# Mutations at an antibody interface with a DUF433 protein

The target was a bacterial DUF433 domain-containing protein, possibly a single domain of it: MGQVTRITVDPNMCGGRPCIRGLRVRVKDVLEMLASGMTREEILKDFPYLETEDITATLEYAAMQVDHPILQAA

The starting Fv, with heavy (HC) and light (LC) chains each numbered sequentially, was: VH: QVQLQQSGAELVKPGASVKLSCTPSGFTVTDLYLQWVKQRPEQGLEWIGRIDAMNDFAKYDPKFQGKATITADTSSNTAYLQLSSLTSEDTAVYYCASISDPYAAFSAFEYWGQGTTVTVSS VL: DIEMTQSPSSLGVSVGEKVTMSCKSSQNLGKSVFAEYKLAWYQQKPGQSPKLLIYWASTRASGVPDRFTGTGSGTDFTLTISSVKAEDLAVYYCQQAVRSPITFGAGTKLELK

Folding the sequences together gives this model.
């Protein structure tokens, strides 16, 4: 299944920020939880309406979003 | 600006139940992750849990599992904290609070209700 | 659970004095590339609700005077009041907002001598 299809963008949800399957959980929320050291299992306990594949989808989405040149003066 | 209006003080007997309310202004209950916090007399702050009214889900600190039930009613724009099987340990001020970033799942608690005092007395 | 340990439990001060209080977490609170620590400080005066002072460890909330400064990283955080005023007499709580259950320190009570 396409993991990116789990990411929704609705101007009336979370100010148009990317969210998971129309739920009030942003991609940013999941990424911050992972960065703070939460395991996938811990995240799913906090948000049981999420699925393991949703967490994977946030990582894939982030990977796609950061694949841009970063132009810095040397 | 968010204001959180809480229900009035409660004097209740041990073993009873009580239901406290918190009504936001300026936002709907589904726009916020509303939090409930307990403070015993001259004691610190304890997080009870939060409600995600949009997704109809409440998350609790495990030590309040079975004691507390957090719900919301979108038609009245009100969140509720129900406390069951009351004991003297439940005598406290109960606050509702909300986060400053309405879109975040976790953030600091910027807006606080005035608190509701529950006194459990025989 | 992330335990939050505050010290000292109480502190006697004079108006105009510099005050420093500590908050330590049992786990590192931030790992983002932006070093945003979900660590907050609250002020609570007798008979009042807590009031947010500092979020993200060092960012003052709206309307908070610049005499209040939050610093720290990782597990060690500090709230400093550069010149105490009489209106600053309160209990100060730290809080982590990294993961459930959300936890607070036990508080530091600031009293006039």
């Amino acid at each position: 299944m396409g993991q990116v299809t789990r990411i929704t963008v609705d101007p009336n949800m979370c100010g148009g920020r990317p969210c998971i399957r129309g739920l009030r959980v942003r991609v940013k929320d999941v990424l911050e939880m992972l960065a703070s050291g939460m395991t996938r299992e811990e995240i799913l306990k906090d948000f049981p309406y999420l699925e393991t594949e949703d967490i994977t989808a946030t990582l894939e989405y982030a990977a796609m979003q950061v694949d841009h040149p970063i132009l810095q003066a040397a | 600006q968010v204001q959180l209006q809480q229900s009035g003080a409660e004097l209740v007997k041990p073993g009873a139940s009580v239901k406290l309310s918190c009504t936001p202004s300026g936002f709907t209950v589904t726009d916020l992750y509303l939090q409930w916090v307990k403070q015993r007399p001259e004691q610190g702050l304890e997080w009870i849990g939060r409600i995600d009214a949009m997704n109809d889900f409440a998350k609790y600190d495990p030590k309040f599992q079975g004691k507390a039930t957090i719900t919301a009613d979108t038609s009245s724009n009100t969140a509720y904290l129900q406390l069951s099987s009351l004991t003297s340990e439940d005598t406290a001020v109960y606050y509702c609070a909300s986060i400053s970033d309405p879109y975040a799942a976790f953030s600091a608690f910027e807006y606080w209700g005035q608190g509701t005092t529950v006194t459990v007395s025989s | 659970d992330i335990e939050m340990t505050q010290s000292p439990s109480s502190l006697g001060v004079s108006v105009g004095e510099k005050v420093t209080m500590s908050c330590k977490s049992s786990q590192n609170l931030g790992k983002s590339v932006f070093a945003e620590y979900k660590l907050a400080w609250y002020q609570q005066k007798p008979g009042q609700s807590p009031k947010l002072l500092i979020y993200w460890a060092s960012t003052r909330a709206s309307g908070v005077p610049d005499r209040f400064t939050g610093t720290g990283s990782g597990t060690d955080f500090t709230l400093t009041i550069s010149s105490v005023k009489a209106e600053d007499l309160a209990v100060y709580y730290c809080q982590q907002a990294v993961r459930s259950p959300i936890t607070f320190g036990a508080g530091t009570k600031l009293e006039l001598k």

No experiment stands behind the structures or binding outcomes described here; all are predictions.

## The rim and floor of the binding site

The first mutant combined HC phenylalanine 57 to isoleucine with LC arginine 99 to lysine, and its predicted engagement of the target waned sharply. HC Phe57, in CDR-H2, had rested against target Pro48 and Tyr49. LC Arg99, in CDR-L3, had bridged to target Glu42, lain along Met38 and hydrogen-bonded to the Ser36 backbone. The mutant could not be placed reliably, so neither mutation could be singled out, and the starting sequence remained the working design.

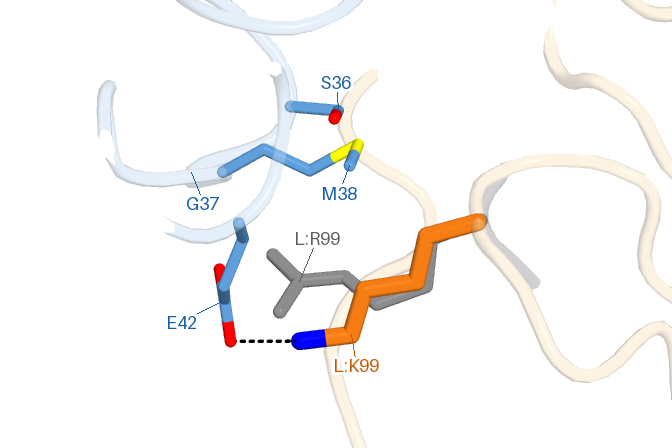
LC arginine 99 to lysine, with the old side chain in gray, the new one in orange, and target Ser36, Gly37, Met38 and Glu42 in blue. Each close-up shows one of several predicted models, with close polar atoms joined by dashes; the text follows the consensus of the predictions, so the two can differ.

When CDR-H3 took on HC alanine 104 to serine, predicted engagement was enhanced, and this mutant became the working design. Like the alanine, the serine only grazed target Arg26 and Asp29. Elsewhere, salt bridges formed from HC Arg50 to target Asp46 and from HC Asp52 to target Arg24, while HC Lys59 and HC Tyr103 gave up hydrogen bonds and the latter left target Gly15. The benefit was therefore probably indirect.

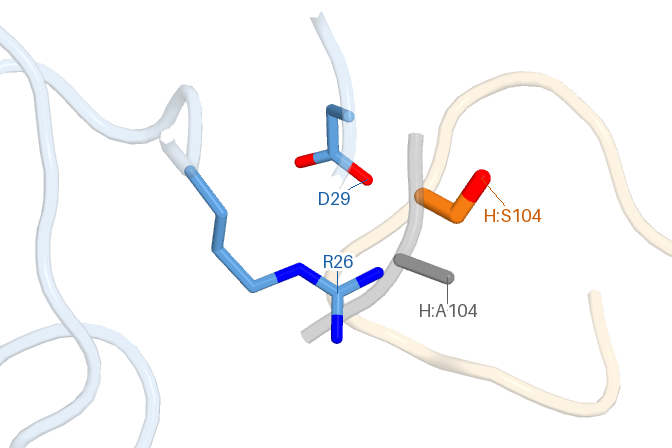
HC alanine 104 to serine, with target Arg26 and Asp29.

One would expect the next mutant, HC tyrosine 33 to leucine, to bind far more weakly than the working design. This CDR-H1 tyrosine had lain against target Arg24 and hydrogen-bonded to its backbone. Leucine offers neither a flat ring nor a hydroxyl, and no credible complex emerged.

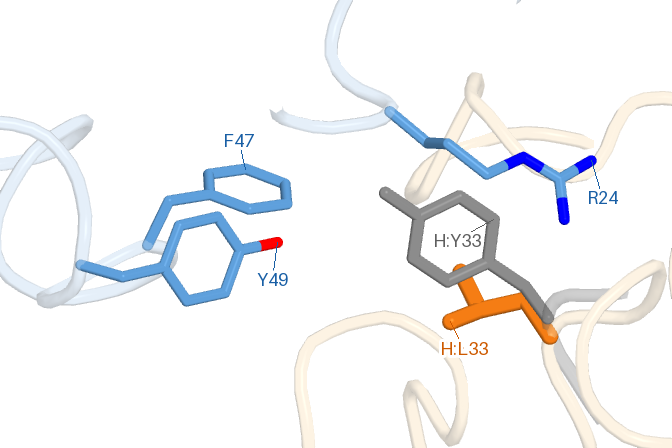
HC tyrosine 33 to leucine, with target Arg24, Phe47 and Tyr49.

## CDR-H2 and CDR-L1

For HC methionine 54 to phenylalanine together with LC alanine 35 to proline, predicted binding improved, and both were carried forward. The methionine had touched target Met13 and Arg24; the ring also reached Leu23, plausibly covering this largely nonpolar patch more fully. LC position 35 made no lasting contact in either form, but a contribution from proline could not be excluded. The gain came although HC Tyr33 lost its hydrogen bond to target Arg24.

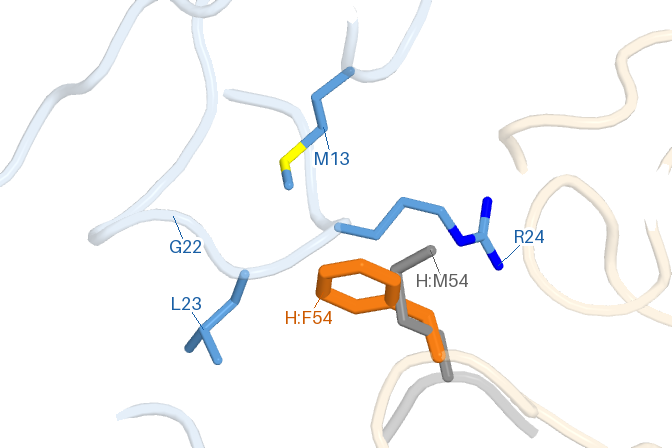
HC methionine 54 to phenylalanine, with target Met13, Gly22, Leu23 and Arg24.

Computed engagement by the LC lysine 31 to glycine mutant persisted essentially unchanged. The CDR-L1 lysine had only brushed target Ala35 and Ser36, and glycine made no stable contact, suggesting a dispensable side chain at the edge of the site. The working design kept its lysine.

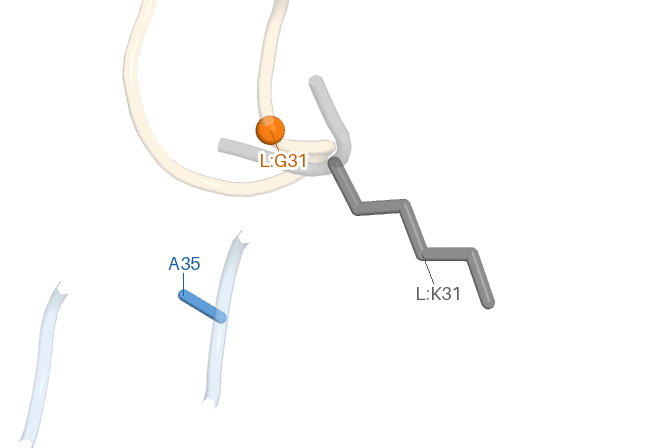
LC lysine 31 to glycine, with target Ala35.

With HC phenylalanine 54 to methionine and HC asparagine 55 to leucine, engagement was predicted to be severely impaired. The ring had covered target Met13, Leu23 and Arg24, and the asparagine had adjoined target Tyr49; the mutant found no dependable binding position. Because earlier designs had accommodated HC Met54, suspicion fell on the leucine, although it was never tested alone.

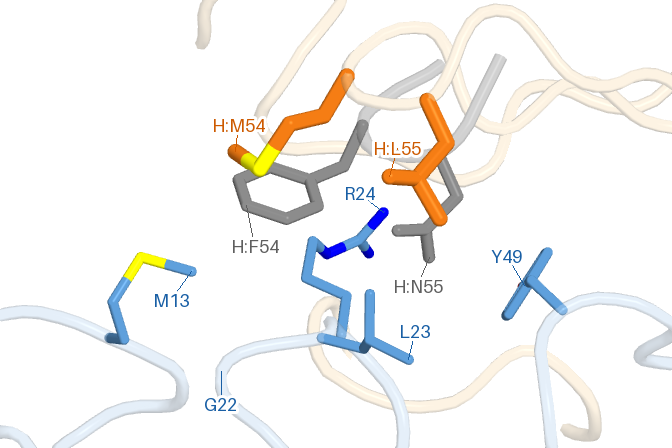
HC phenylalanine 54 to methionine and HC asparagine 55 to leucine, with target Met13, Gly22, Leu23, Arg24 and Tyr49.

## Aromatic side chains of the heavy chain

A mutant carrying HC phenylalanine 57 to valine and HC tyrosine 103 to histidine was expected to bind much more weakly than the working design. HC Phe57 had covered target Pro48 and Tyr49, while HC Tyr103, in CDR-H3, had met target Cys14 and Arg26. Both replacements were smaller and may have left these surfaces poorly covered, but the complex was too uncertain to show this.

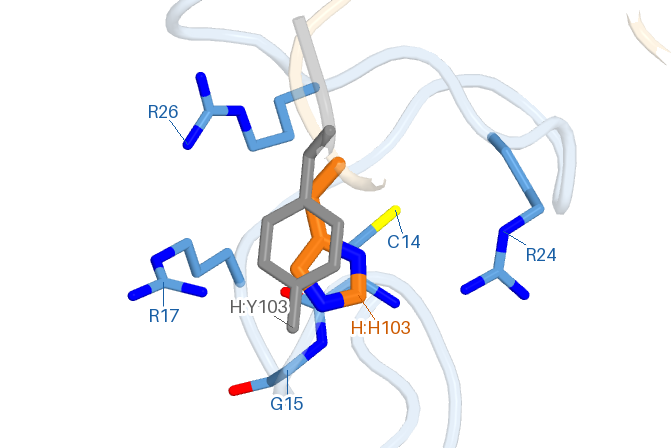
HC tyrosine 103 to histidine, with target Cys14, Gly15, Arg17, Arg24 and Arg26.

For HC phenylalanine 57 to arginine with HC tyrosine 103 to glutamine, predicted binding worsened greatly. Polar, flexible chains replaced the same two rings, and again no trustworthy pose resulted. Aromatic faces generally sit well against proline and arginine, which may explain why this pair was a poor substitute.

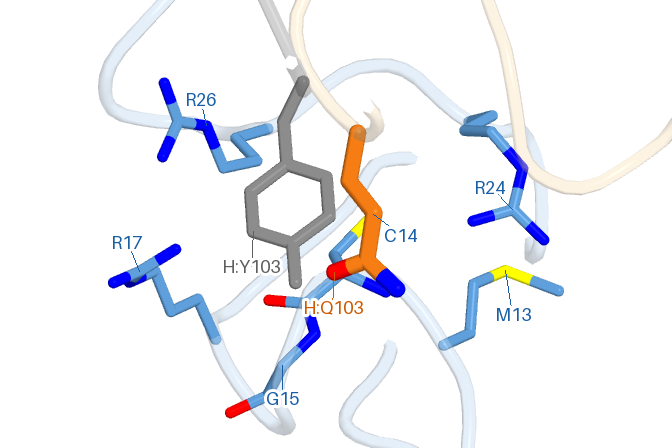
HC tyrosine 103 to glutamine, with target Met13, Cys14, Gly15, Arg17, Arg24 and Arg26.

Modelled engagement by the HC tyrosine 33 to glutamate mutant fell steeply. By this stage the tyrosine made only light contact with target Arg24, Phe47 and Tyr49, yet its replacement left no convincing complex. An acid might have been thought to suit the nearby arginine; taken with the leucine mutant, the result suggested that the ring mattered more.

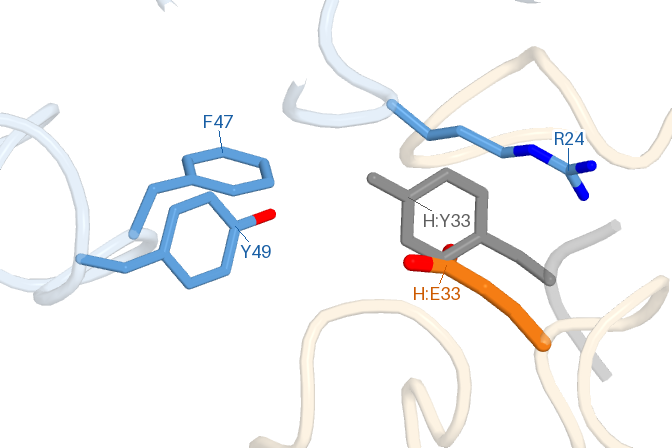
HC tyrosine 33 to glutamate, with target Arg24, Phe47 and Tyr49.

When the binder took on HC phenylalanine 57 to threonine and HC tyrosine 103 to tryptophan, predicted engagement was impaired. Threonine still reached target Pro48 and Tyr49, and tryptophan added target Gly15 and Arg17 to the tyrosine's contacts. HC Asn55 and HC Pro102 gained hydrogen bonds, while LC Arg99 lost one, to the target Gly37 backbone. The large ring may have softened the loss of HC Phe57, but wider contact did not yield a better design.

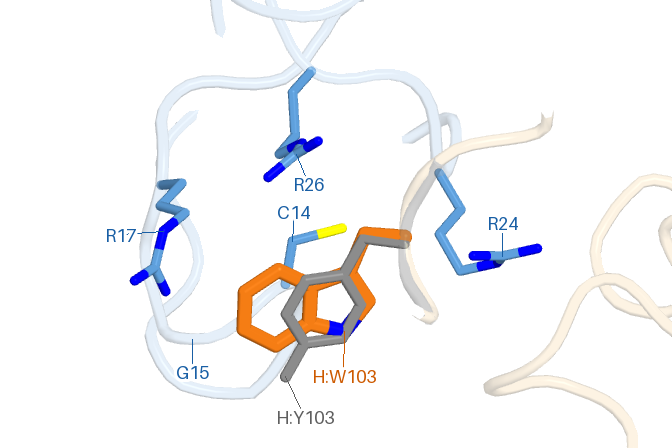
HC tyrosine 103 to tryptophan, with target Cys14, Gly15, Arg17, Arg24 and Arg26.

One would expect far weaker binding from the mutant pairing HC phenylalanine 57 to methionine with HC phenylalanine 106 to leucine. Methionine retained target Tyr49 but lost Pro48. In CDR-H3, HC Phe106 had spanned target Met33 and Phe47, whereas leucine reached only Met33. LC Arg99 also lost its bond to target Gly37, and new hydrogen bonds from HC Tyr33 and LC Ser100 evidently did not compensate.

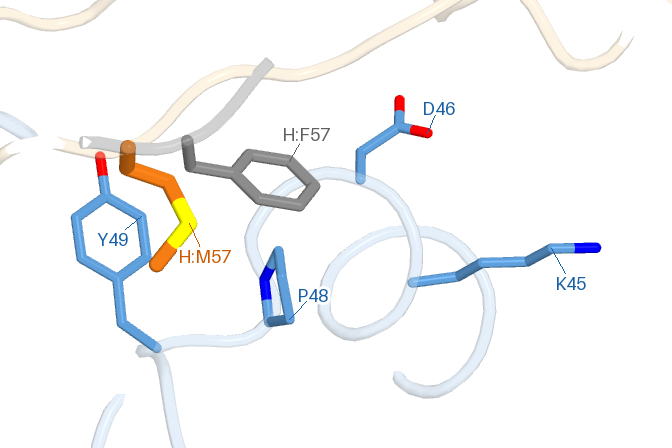
HC phenylalanine 57 to methionine, with target Lys45, Asp46, Pro48 and Tyr49.

For HC phenylalanine 106 to isoleucine alone, computed binding worsened markedly. Isoleucine kept target Phe47 but lost Met33, the converse of leucine. The LC Arg99 bond to target Gly37 disappeared again, while HC Tyr33, Pro102 and Tyr103 gained contacts. Hydrophobicity alone thus seemed insufficient, with the reach of the ring needed to span both target side chains.

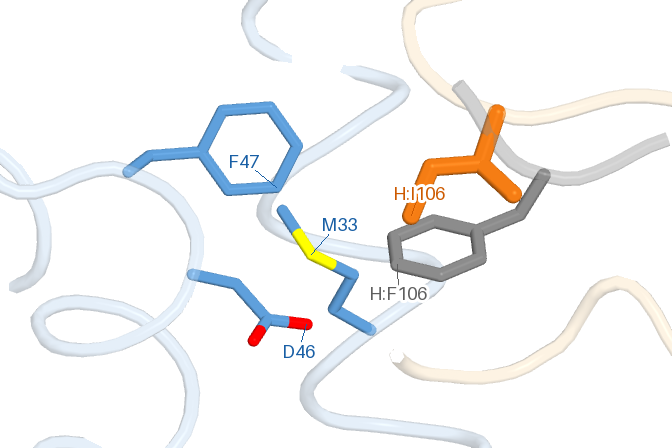
HC phenylalanine 106 to isoleucine, with target Met33, Asp46 and Phe47.

## CDR-H3 and its neighbouring loops

Predicted engagement by the HC aspartate 101 to glycine mutant waned. The aspartate had formed a salt bridge with target Arg26, whereas glycine made no persistent contact. HC Tyr103 regained a backbone hydrogen bond to that arginine, but this apparently could not replace the charge pair.

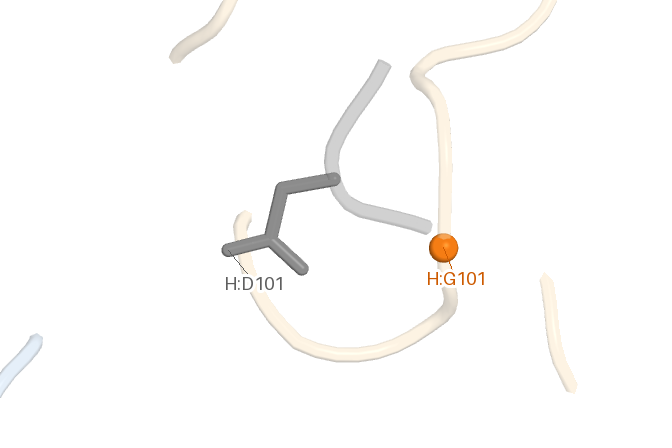
HC aspartate 101 to glycine, with the earlier binder superimposed on the new pose and no target residue near enough to draw.

With HC isoleucine 99 to proline and LC valine 33 to aspartate, engagement was predicted to be enhanced, and the pair entered the working design. Neither position touched the target consistently before or after, so the contacts offered no explanation. Proline might have stiffened CDR-H3, and aspartate might have suited an exposed site in CDR-L1, but their effects were not separated.

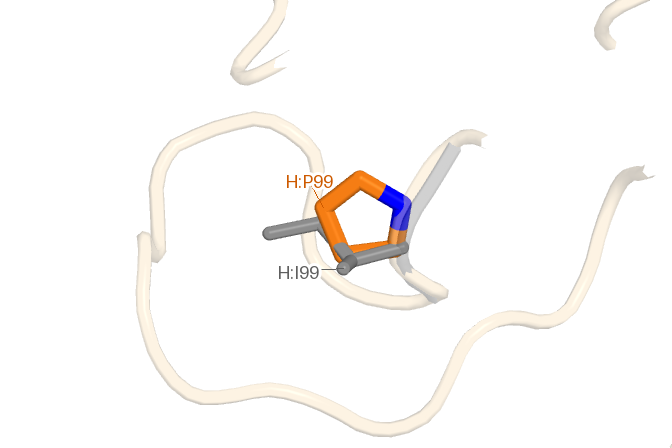
HC isoleucine 99 to proline, with no target residue near enough to draw.

The mutant with HC tyrosine 33 to phenylalanine and LC arginine 99 to glycine was expected to bind more weakly than the new working design. Phenylalanine preserved the contact with target Phe47 and added Arg24, consistent with a preference for a ring. Glycine forfeited the arginine's hold on target Gly37, Met38 and Glu42, making it the likelier, though unproven, cause.

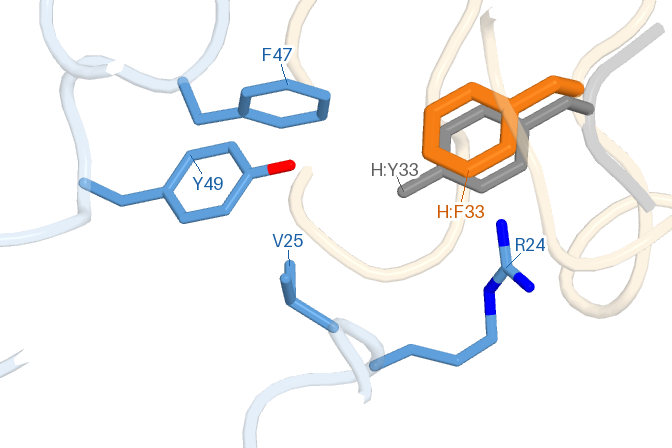
HC tyrosine 33 to phenylalanine, with target Arg24, Val25, Phe47 and Tyr49.

For HC alanine 105 to asparagine, predicted binding worsened substantially. The alanine had fitted against target Phe47, which the larger, polar asparagine scarcely met. HC Asn55 and HC Tyr103 gained contacts, but both HC Arg50 and LC Ser100 lost their bonds to target Asp46. This suggested that a poor fit in a tight nonpolar space had disturbed the neighbouring polar contacts.

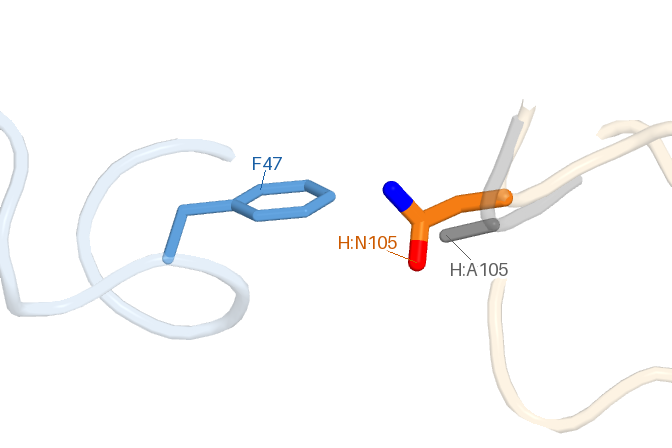
HC alanine 105 to asparagine, with target Phe47.

## The interface as a whole

The best design carried HC Phe54, Pro99 and Ser104 with LC Asp33 and Pro35. Its complex was modelled with confidence, and it was predicted to bind far better than the starting Fv.

Its sequence was: VH: QVQLQQSGAELVKPGASVKLSCTPSGFTVTDLYLQWVKQRPEQGLEWIGRIDAFNDFAKYDPKFQGKATITADTSSNTAYLQLSSLTSEDTAVYYCASPSDPYSAFSAFEYWGQGTTVTVSS VL: DIEMTQSPSSLGVSVGEKVTMSCKSSQNLGKSDFPEYKLAWYQQKPGQSPKLLIYWASTRASGVPDRFTGTGSGTDFTLTISSVKAEDLAVYYCQQAVRSPITFGAGTKLELK

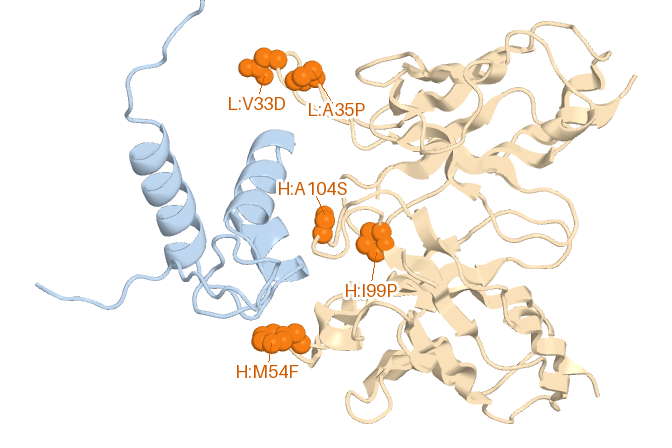
The final complex, with the target in pale blue, the binder in pale orange, and side chains that differ from the start as orange spheres.

The predictions favored aromatic coverage of the target's nonpolar surfaces. Target Phe47 was met by rings at HC 33 and HC 106, the latter also reaching target Met33 and Met38, and by a small alanine at HC 105. Phenylalanine was preferred at HC 57 against target Pro48 and Tyr49 and at HC 54 against target Met13, Leu23 and Arg24, as was tyrosine at HC 103 against target Cys14 and Arg26, although these three preferences rested on paired mutations.

Around the rings, the predictions favored complementary charges, notably HC Asp101 opposite target Arg26 and probably LC Arg99 opposite target Glu42. The best design also paired HC Arg50 and Lys59 with target Asp46, and LC Lys38 with target Glu32, though these positions were never mutated. Serine was favored at HC 104, whereas LC 31 needed no side chain. The changes to avoid were replacing interface rings with aliphatic or polar chains, removing salt bridges, and placing a larger polar residue against target Phe47.